The target is a transcriptional repressor from Nitrospira.

Target sequence: MMNAKTAHFSYQVDTEKFVSLHPIHTWHACLIRHRLKPSKQQDEILGAFARQKYVTAPALYGLLFEEGHRISLGTVYRTLNLLCKLGFAKTRNFYSQTLYEHVLSQTRHGNARNPCRQA

Starting antibody Fv, numbered sequentially along each chain: VH: EVKLVESGGGLVQPGGSLKLSCATSGFNVGSHYMYWVRQNSEKRLEWVAFILAGSSKAFYADIVKGRFTISRDNAKNTLYLQMSRLKSEDTAMYYCTRQNPIGVVGGGSTLVLDDWGQGTLVTVSA VL: DIQMTQTTSSLSASLGDRVTISCRASQDVDKFLNWYQQKPDGTVKLLIFYTSNLHSGVPSRFSGSGSGTDYSLTISNLEQEDIATYFCQQANGFLLTFGGGTKLEIL

Co-folded model of the target and the binder:
């Protein structure tokens, strides 16, 4: 069932308790540092993304749509790529698709990590 | 091999009802986004309903909302479209389609309707 | 809703010709623009996705381009099997809209 063409395959929730990946204020501060404005749509995307171990842009779009958000696929794509550009996410290839993963907010010693890349 | 075969079309009077079926094979209908797309006599294509992957949540074009119901039976691997209170403007060829993600050159992915059935004709005429 | 317009509804050309089919969106679709071929028997197949990516098995004489609101499909070196109707489709989400189609006839 699972293959690269299945919109559902990249979604997995596990029982591991996640430490808060990145507080929303850290994201907003990073945006301001890069002369970008925060948006409600970005915050909604980040919130849904935080609940995923890894996800493709279409799969995240589908999750947001099911929750009642009407954010375009293009906006989801741009936000995920901006998260990558600013250091909050990273990518890897899986069956010719791009998977997005969070850059974690804490080290193994529990220290806060600011992933924001320099402007 | 992916196959989609629609059936259940026919001639009905205005106000009538029909139930379309789409028998699928080569994939699990419950794990994919599925659409009904229709083509009218002027050859315009329009989506009428879709159902989310891994969910029973369904969505409808405004022009059919309240009159059409999309559903699926995962055990039979079959998608359905129940149509009620049919109007002459519902006359069309009805296609069952599967939406899939596909990788884009340079990275990322998009959504496509990469599998289509042959269609089933619905004619609503007095 | 995003409206998709193909102003040319019908096009005639000769074997070996190059043709371009245009598609305009009512708003920026961020290159989430697909092209479908419908053969005379009603069979529909994906040709091009995300503006310019050829679907598996599609001949290289097909190409797509565009950005923003303006997109095109180009078919070079027309062959007899290219007799079909060509539809653009925006896919910037689940609420899909199609162009009205361009019917290609070969003289």
């Amino acid at each position: 069932m699972m293959n690269a063409k299945t919109a559902h395959f990249s979604y997995q929730v596990d029982t591991e308790k996640f430490v808060s990946l990145h507080p929303i204020h850290t994201w907003h501060a990073c945006l301001i540092r890069h002369r970008l404005k925060p948006s409600k749509q970005q915050d909604e995307i980040l919130g849904a993304f935080a609940r995923q171990k890894y996800v493709t842009a279409p799969a995240l779009y589908g999750l947001l749509f099911e929750e009642g958000h009407r954010i375009s696929l293009g906006t989801v794509y741009r936000t995920l790529n901006l998260l990558c550009k600013l250091g909050f996410a990273k990518t890897r290839n899986f069956y010719s698709q791009t998977l997005y993963e969070h850059v974690l907010s804490q080290t193994r010693h529990g220290n806060a990590r600011n992933p924001c890349r320099q402007a | 091999e992916v196959k989609l075969v629609e059936s259940g079309g026919g001639l009905v009077q205005p106000g009538g009802s029909l139930k379309l079926s789409c028998a699928t094979s080569g994939f699990n209908v419950g794990s994919h986004y599925m659409y009904w797309v229709r083509q009218n006599s002027e050859k315009r294509l329009e989506w009428v309903a879709f159902i989310l992957a891994g969910s029973s949540k369904a969505f409808y074009a405004d022009i059919v909302k309240g009159r059409f119901t999309i559903s699926r039976d995962n055990a039979k691997n079959t998608l359905y479209l129940q149509m009620s209170r049919l109007k002459s403007e519902d006359t069309a060829m009805y296609y069952c389609t599967r939406q899939n993600p596909i990788g884009v050159v340079g990275g990322g992915s998009t959504l496509v309707l990469d599998d289509w059935g042959q269609g089933t004709l619905v004619t609503v005429s007095a | 809703d995003i409206q998709m317009t193909q102003t040319t509804s019908s096009l005639s050309a000769s074997l070996g010709d190059r043709v371009t089919i245009s598609c305009r969106a009512s708003q920026d679709v961020d290159k989430f623009l697909n092209w479908y071929q419908q053969k005379p028997d009603g069979t529909v197949k994906l040709l091009i996705f995300y503006t310019s990516n050829l679907h598996s098995g599609v001949p290289s004489r097909f190409s797509g381009s565009g950005s923003g609101t303006d997109y095109s499909l180009t078919i070079s070196n027309l062959e007899q099997e290219d007799i079909a109707t060509y539809f653009c489709q925006q896919a910037n989400g689940f609420l899909l809209t199609f162009g009205g189609g361009t019917k290609l006839e070969i003289l």

All structures and outcomes here come from computational prediction, not measurement, and may not reflect real binding.

## Variant 1

The VH S55A variant was predicted to bind far less tightly than its parent, the starting design. In CDR-H2, S55 had hydrogen-bonded to target E66, and without it no reliable complex emerged. Alanine lacks the hydroxyl, so that bond probably helped anchor the starting pose.

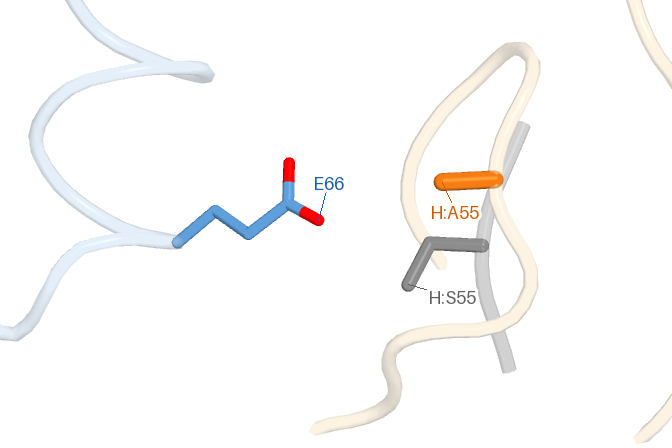
VH S55A beside target E66, with the old side chain gray, the new one orange and target residues blue. Here and below, any dashes link polar atoms that lie close in one sampled model; a bond that most other predictions lack is treated as absent in the text.

## Variant 2

Following VH Q99L, predicted binding was stronger, and this variant became the parent. Neither side chain at this CDR-H3 position made steady contact with the target, so any benefit was presumably indirect, perhaps through the shape of the loop.

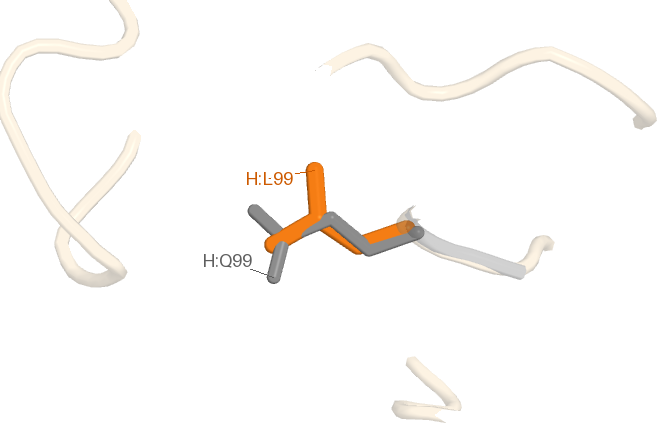
VH Q99L, with no target residue near enough to draw.

## Variant 3

VH H32N and D115F with VL F32L and F94S gave a much worse predicted interface, with no dependable pose. VH H32 had only grazed the target, and VH D115 had no steady contact. VL F32, however, had packed against target L73, G74 and Y77, and VL F94 against target Y61, G62 and F65. Removing both rings was the likeliest cause, though neither was tested alone.

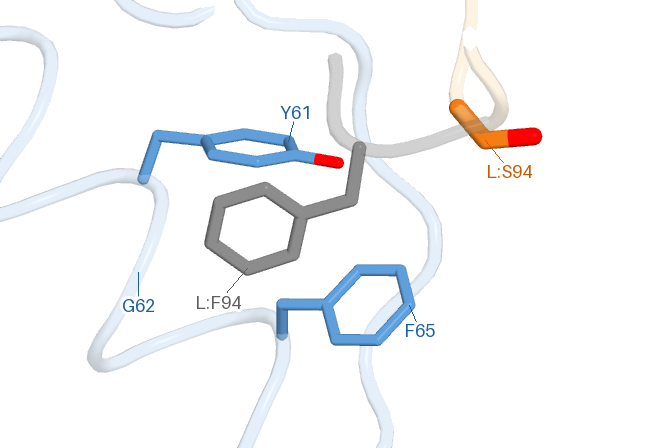
VL F94S laid onto the parent's pose, with target Y61, G62 and F65.

## Variant 4

With VH G108K and VL D30E, predicted affinity was much higher, and both were carried forward. In CDR-H3, glycine's backbone hydrogen bond to target T98 gave way to lysine packing on target Y77, while VH L111 left target P58. In CDR-L1, glutamate kept aspartate's contact with target G74 and salt bridge to target R78. Lysine's long chain suits an aromatic face and may explain the gain, but the substitutions were not separated.

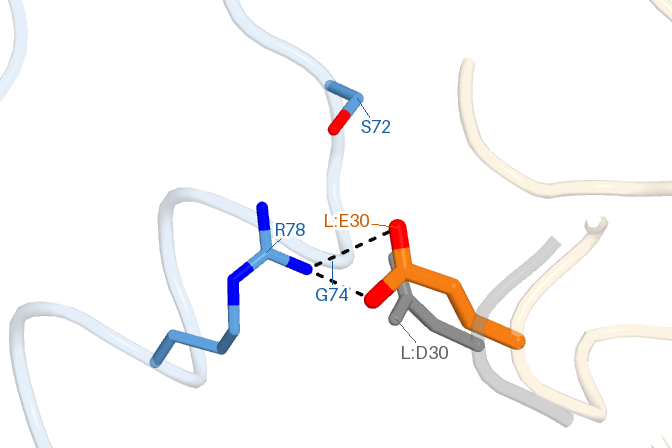
VL D30E with target S72, G74 and R78.

## Variant 5

In the modelled complex, VH P101A with VL A91S bound far less favorably than the parent. The CDR-H3 proline had packed on target A7 and P58; alanine met target F9 and P58 in a shifted pose. VL 91 only brushed target L73 either way. Altered loop geometry is possible, but these contacts did not explain so large a loss.

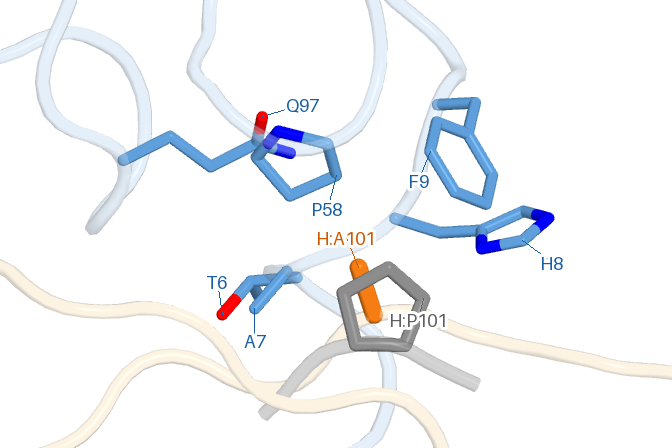
VH P101A with target T6, A7, H8, F9, P58 and Q97.

## Variant 6

VL G93L came out far worse than the parent in the prediction. This CDR-L3 glycine had only skimmed target Y61 and L73. Leucine packed on target S72 and made a backbone hydrogen bond to target Y61, and its neighbors gained contacts too, although VH P101 lost target A7. More contact was therefore no guarantee of improvement; the loop may need glycine's small size or backbone freedom.

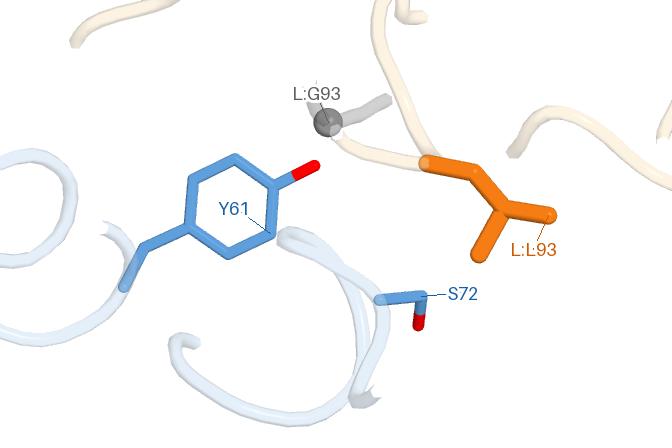
VL G93L with target Y61 and S72.

## Variant 7

The variant combining VH F50P with VL E30D, N92R and G93I was expected to bind much less tightly, and yielded no trustworthy pose. VH F50 had packed on target F65, and VL N92 had hydrogen-bonded to the backbone of target L73 and G74. Proline removes the ring, arginine cannot copy asparagine's short reach, and isoleucine again put bulk at VL 93. Any of these could have contributed, whereas aspartate at VL 30 had already bridged to target R78 in earlier designs.

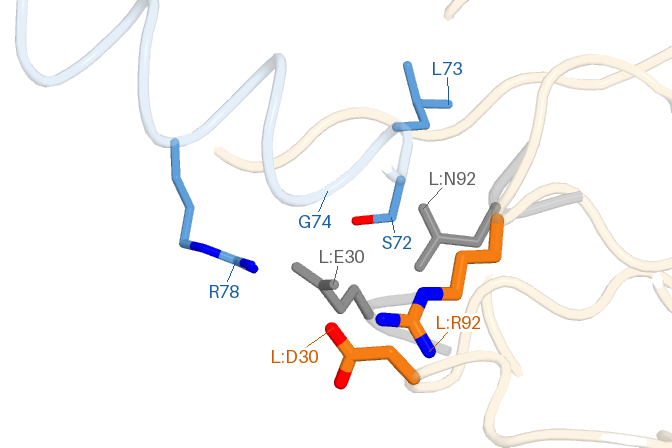
VL N92R and E30D with target S72, L73, G74 and R78.

## Variant 8

After VH L52A and S109E, modelled binding strengthened, giving a new parent. VH E109 kept serine's packing on target P58 and backbone bond to target Y77. It added packing on target Q97 and hydrogen bonds to Y77 and the target T98 backbone, plausibly through its longer reach.

VH A52 still touched target E66, but the pose shifted, and VH Y33 replaced VH S55 as a hydrogen-bond partner of E66. The serine's bond was thus dispensable in this arrangement. Either substitution could have driven the gain.

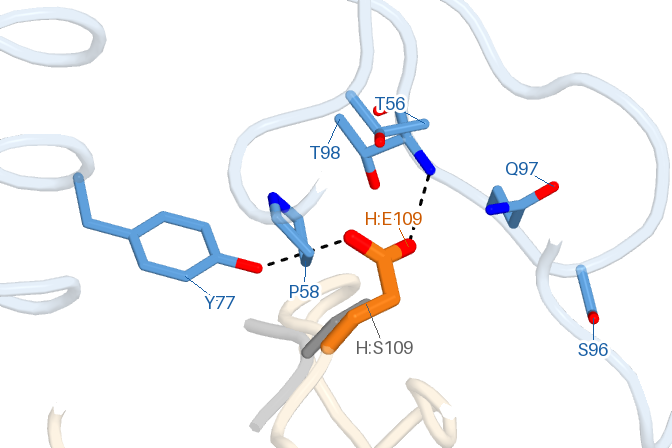
VH S109E with target T56, P58, Y77, S96, Q97 and T98.

## Variant 9

For VH G107L, the predicted interface was worse than the parent's. The glycine backbone had hydrogen-bonded to target T98, which leucine hardly reached, and VH E109 lost its newly gained bonds to target Y77 and T98. A bulky side chain probably disturbed this stretch of CDR-H3 without offering packing in return.

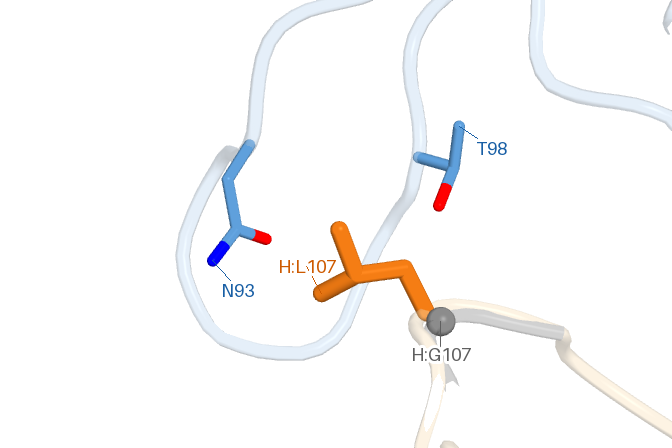
VH G107L with target N93 and T98.

## Variant 10

With VH P101A and VL E30D, L54I and L96F, computed affinity was higher, and all four entered the parent. VH A101 kept target P58 but gave up proline's contacts with target A7 and F9. VL D30 preserved the salt bridge to target R78, and VL 54 and 96 had no steady target contact before or after.

VH L111 gained packing on target Y61, while the hydrogen bonds lost in variant 9 disappeared here too, so they were not essential. The contacts did not clearly explain the improvement, but P101A was evidently tolerable in this setting.

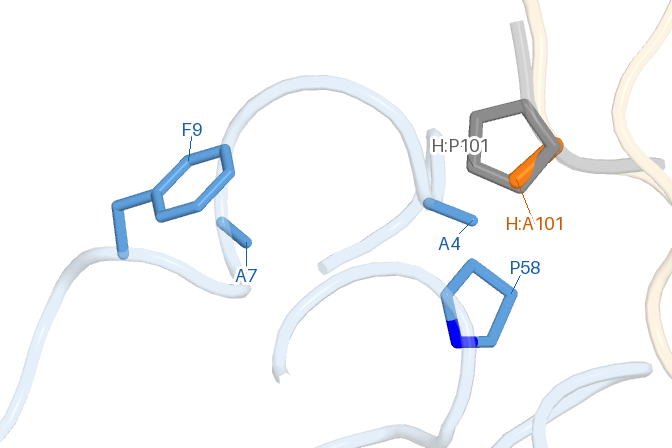
VH P101A with target A4, A7, F9 and P58.

## Variant 11

VH E109D with VL G93Q bound less favorably in the model. Aspartate kept glutamate's contacts and added a bond to the target T98 backbone, while glutamine made a backbone bond to target Y61. The pose shifted, and VH L111 traded target L73 for P58. The echo of G93L cast suspicion on VL 93, although the shorter acid could not be excluded.

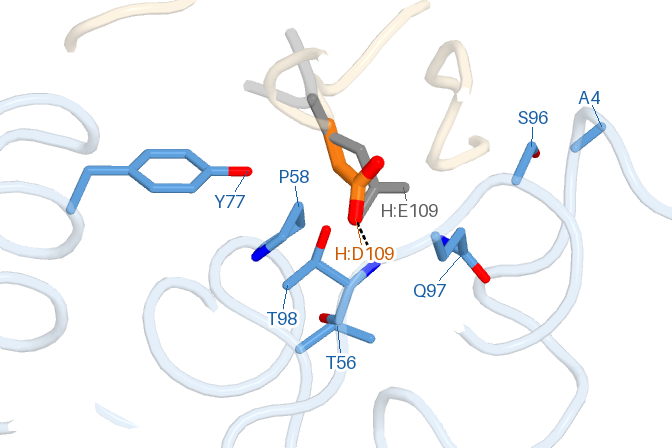
VH E109D with target A4, T56, P58, Y77, S96, Q97 and T98.

## Variant 12

VH H32Y with VL F94R was far worse by prediction, and no convincing pose was found. VH H32, in CDR-H1, had packed on target T6. Arginine at VL 94 would place a charge against the largely nonpolar patch of target Y61, G62 and F65, a plausible mismatch, though the larger tyrosine may also have interfered.

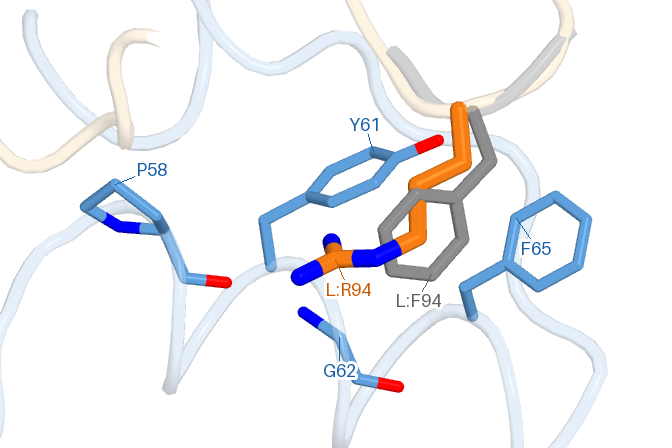
VL F94R laid onto the parent's pose, with target P58, Y61, G62 and F65.

## Variant 13

The variant carrying VH V105I and VL D30N, N92Y and F94L was predicted to bind far less tightly, with no well-defined complex. VH V105 had rested on target S96. The VL substitutions removed the charge paired with target R78, the amide bonded to the target L73–G74 backbone, and the ring against target Y61 and F65. Their individual costs could not be separated.

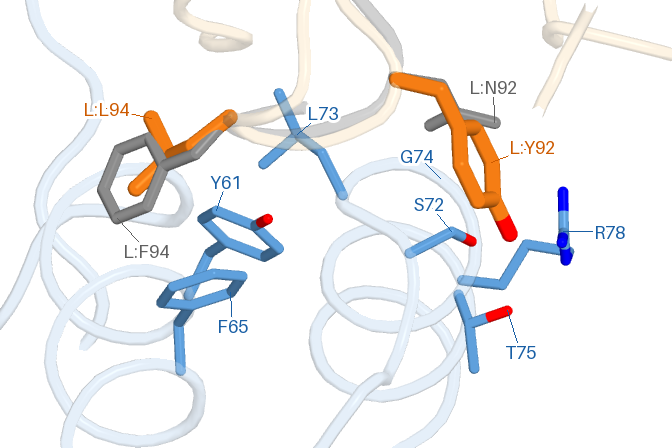
VL N92Y and F94L laid onto the parent's pose, with target Y61, F65, S72, L73, G74, T75 and R78.

## Variant 14

Following VH L99F and V104K, predicted binding was about as strong as before, and the parent was retained. VH 99 still lacked steady target contact, and VH 104 only grazed target S96 with either side chain. Elsewhere, VH L111 gained target P58 and VH A52 lost target E66. Both substituted positions seemed peripheral enough to accept these changes.

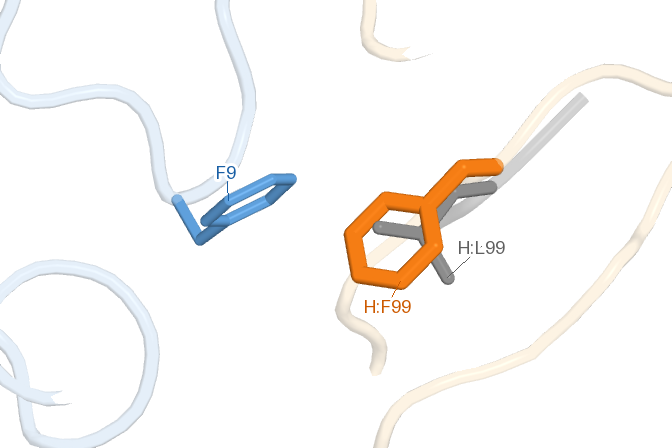
VH L99F with target F9.

## What the predictions favor

The best design was variant 10, predicted to bind far better than the start and with a confidently modelled interface. It carried VH L52A, Q99L, P101A, G108K and S109E, and VL L54I and L96F, with VL 30 back at aspartate.

Final sequence: VH: EVKLVESGGGLVQPGGSLKLSCATSGFNVGSHYMYWVRQNSEKRLEWVAFIAAGSSKAFYADIVKGRFTISRDNAKNTLYLQMSRLKSEDTAMYYCTRLNAIGVVGGKETLVLDDWGQGTLVTVSA VL: DIQMTQTTSSLSASLGDRVTISCRASQDVDKFLNWYQQKPDGTVKLLIFYTSNIHSGVPSRFSGSGSGTDYSLTISNLEQEDIATYFCQQANGFLFTFGGGTKLEIL

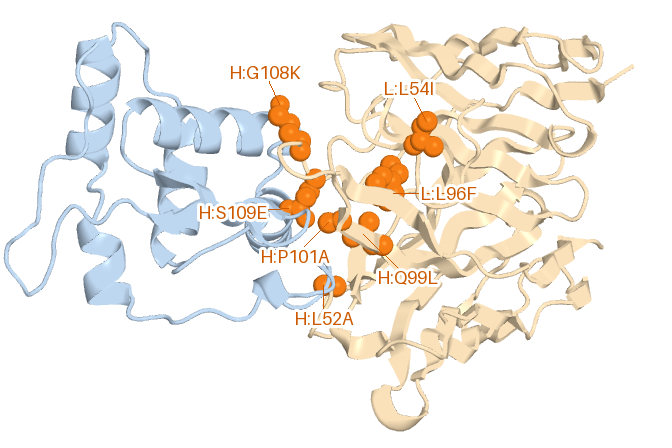
The final complex, with the target pale blue, the binder pale orange and side chains differing from the start as orange spheres.

The predictions favored aromatic packing on the target's helices: VH F50, VH F59 and VL F94 around target F65, and VL F32 against target L73, G74 and Y77. They favored an acid, either aspartate or glutamate, at VL 30 opposite target R78, asparagine at VL 92 for the target backbone, and a hydroxyl partner for target E66, finally supplied by VH Y33. In CDR-H3, the better designs placed lysine at VH 108 on target Y77 and glutamate at VH 109 by target P58 and Q97, though each arrived alongside another substitution. Leucine at VH 99 helped on its own.

The clearest things to avoid were bulk in place of glycine at VL 93 or VH 107 and, in the starting pose, loss of the VH S55 hydroxyl. Every variant replacing VL F94 or N92 also lost a reliable pose, although always in combination with other substitutions.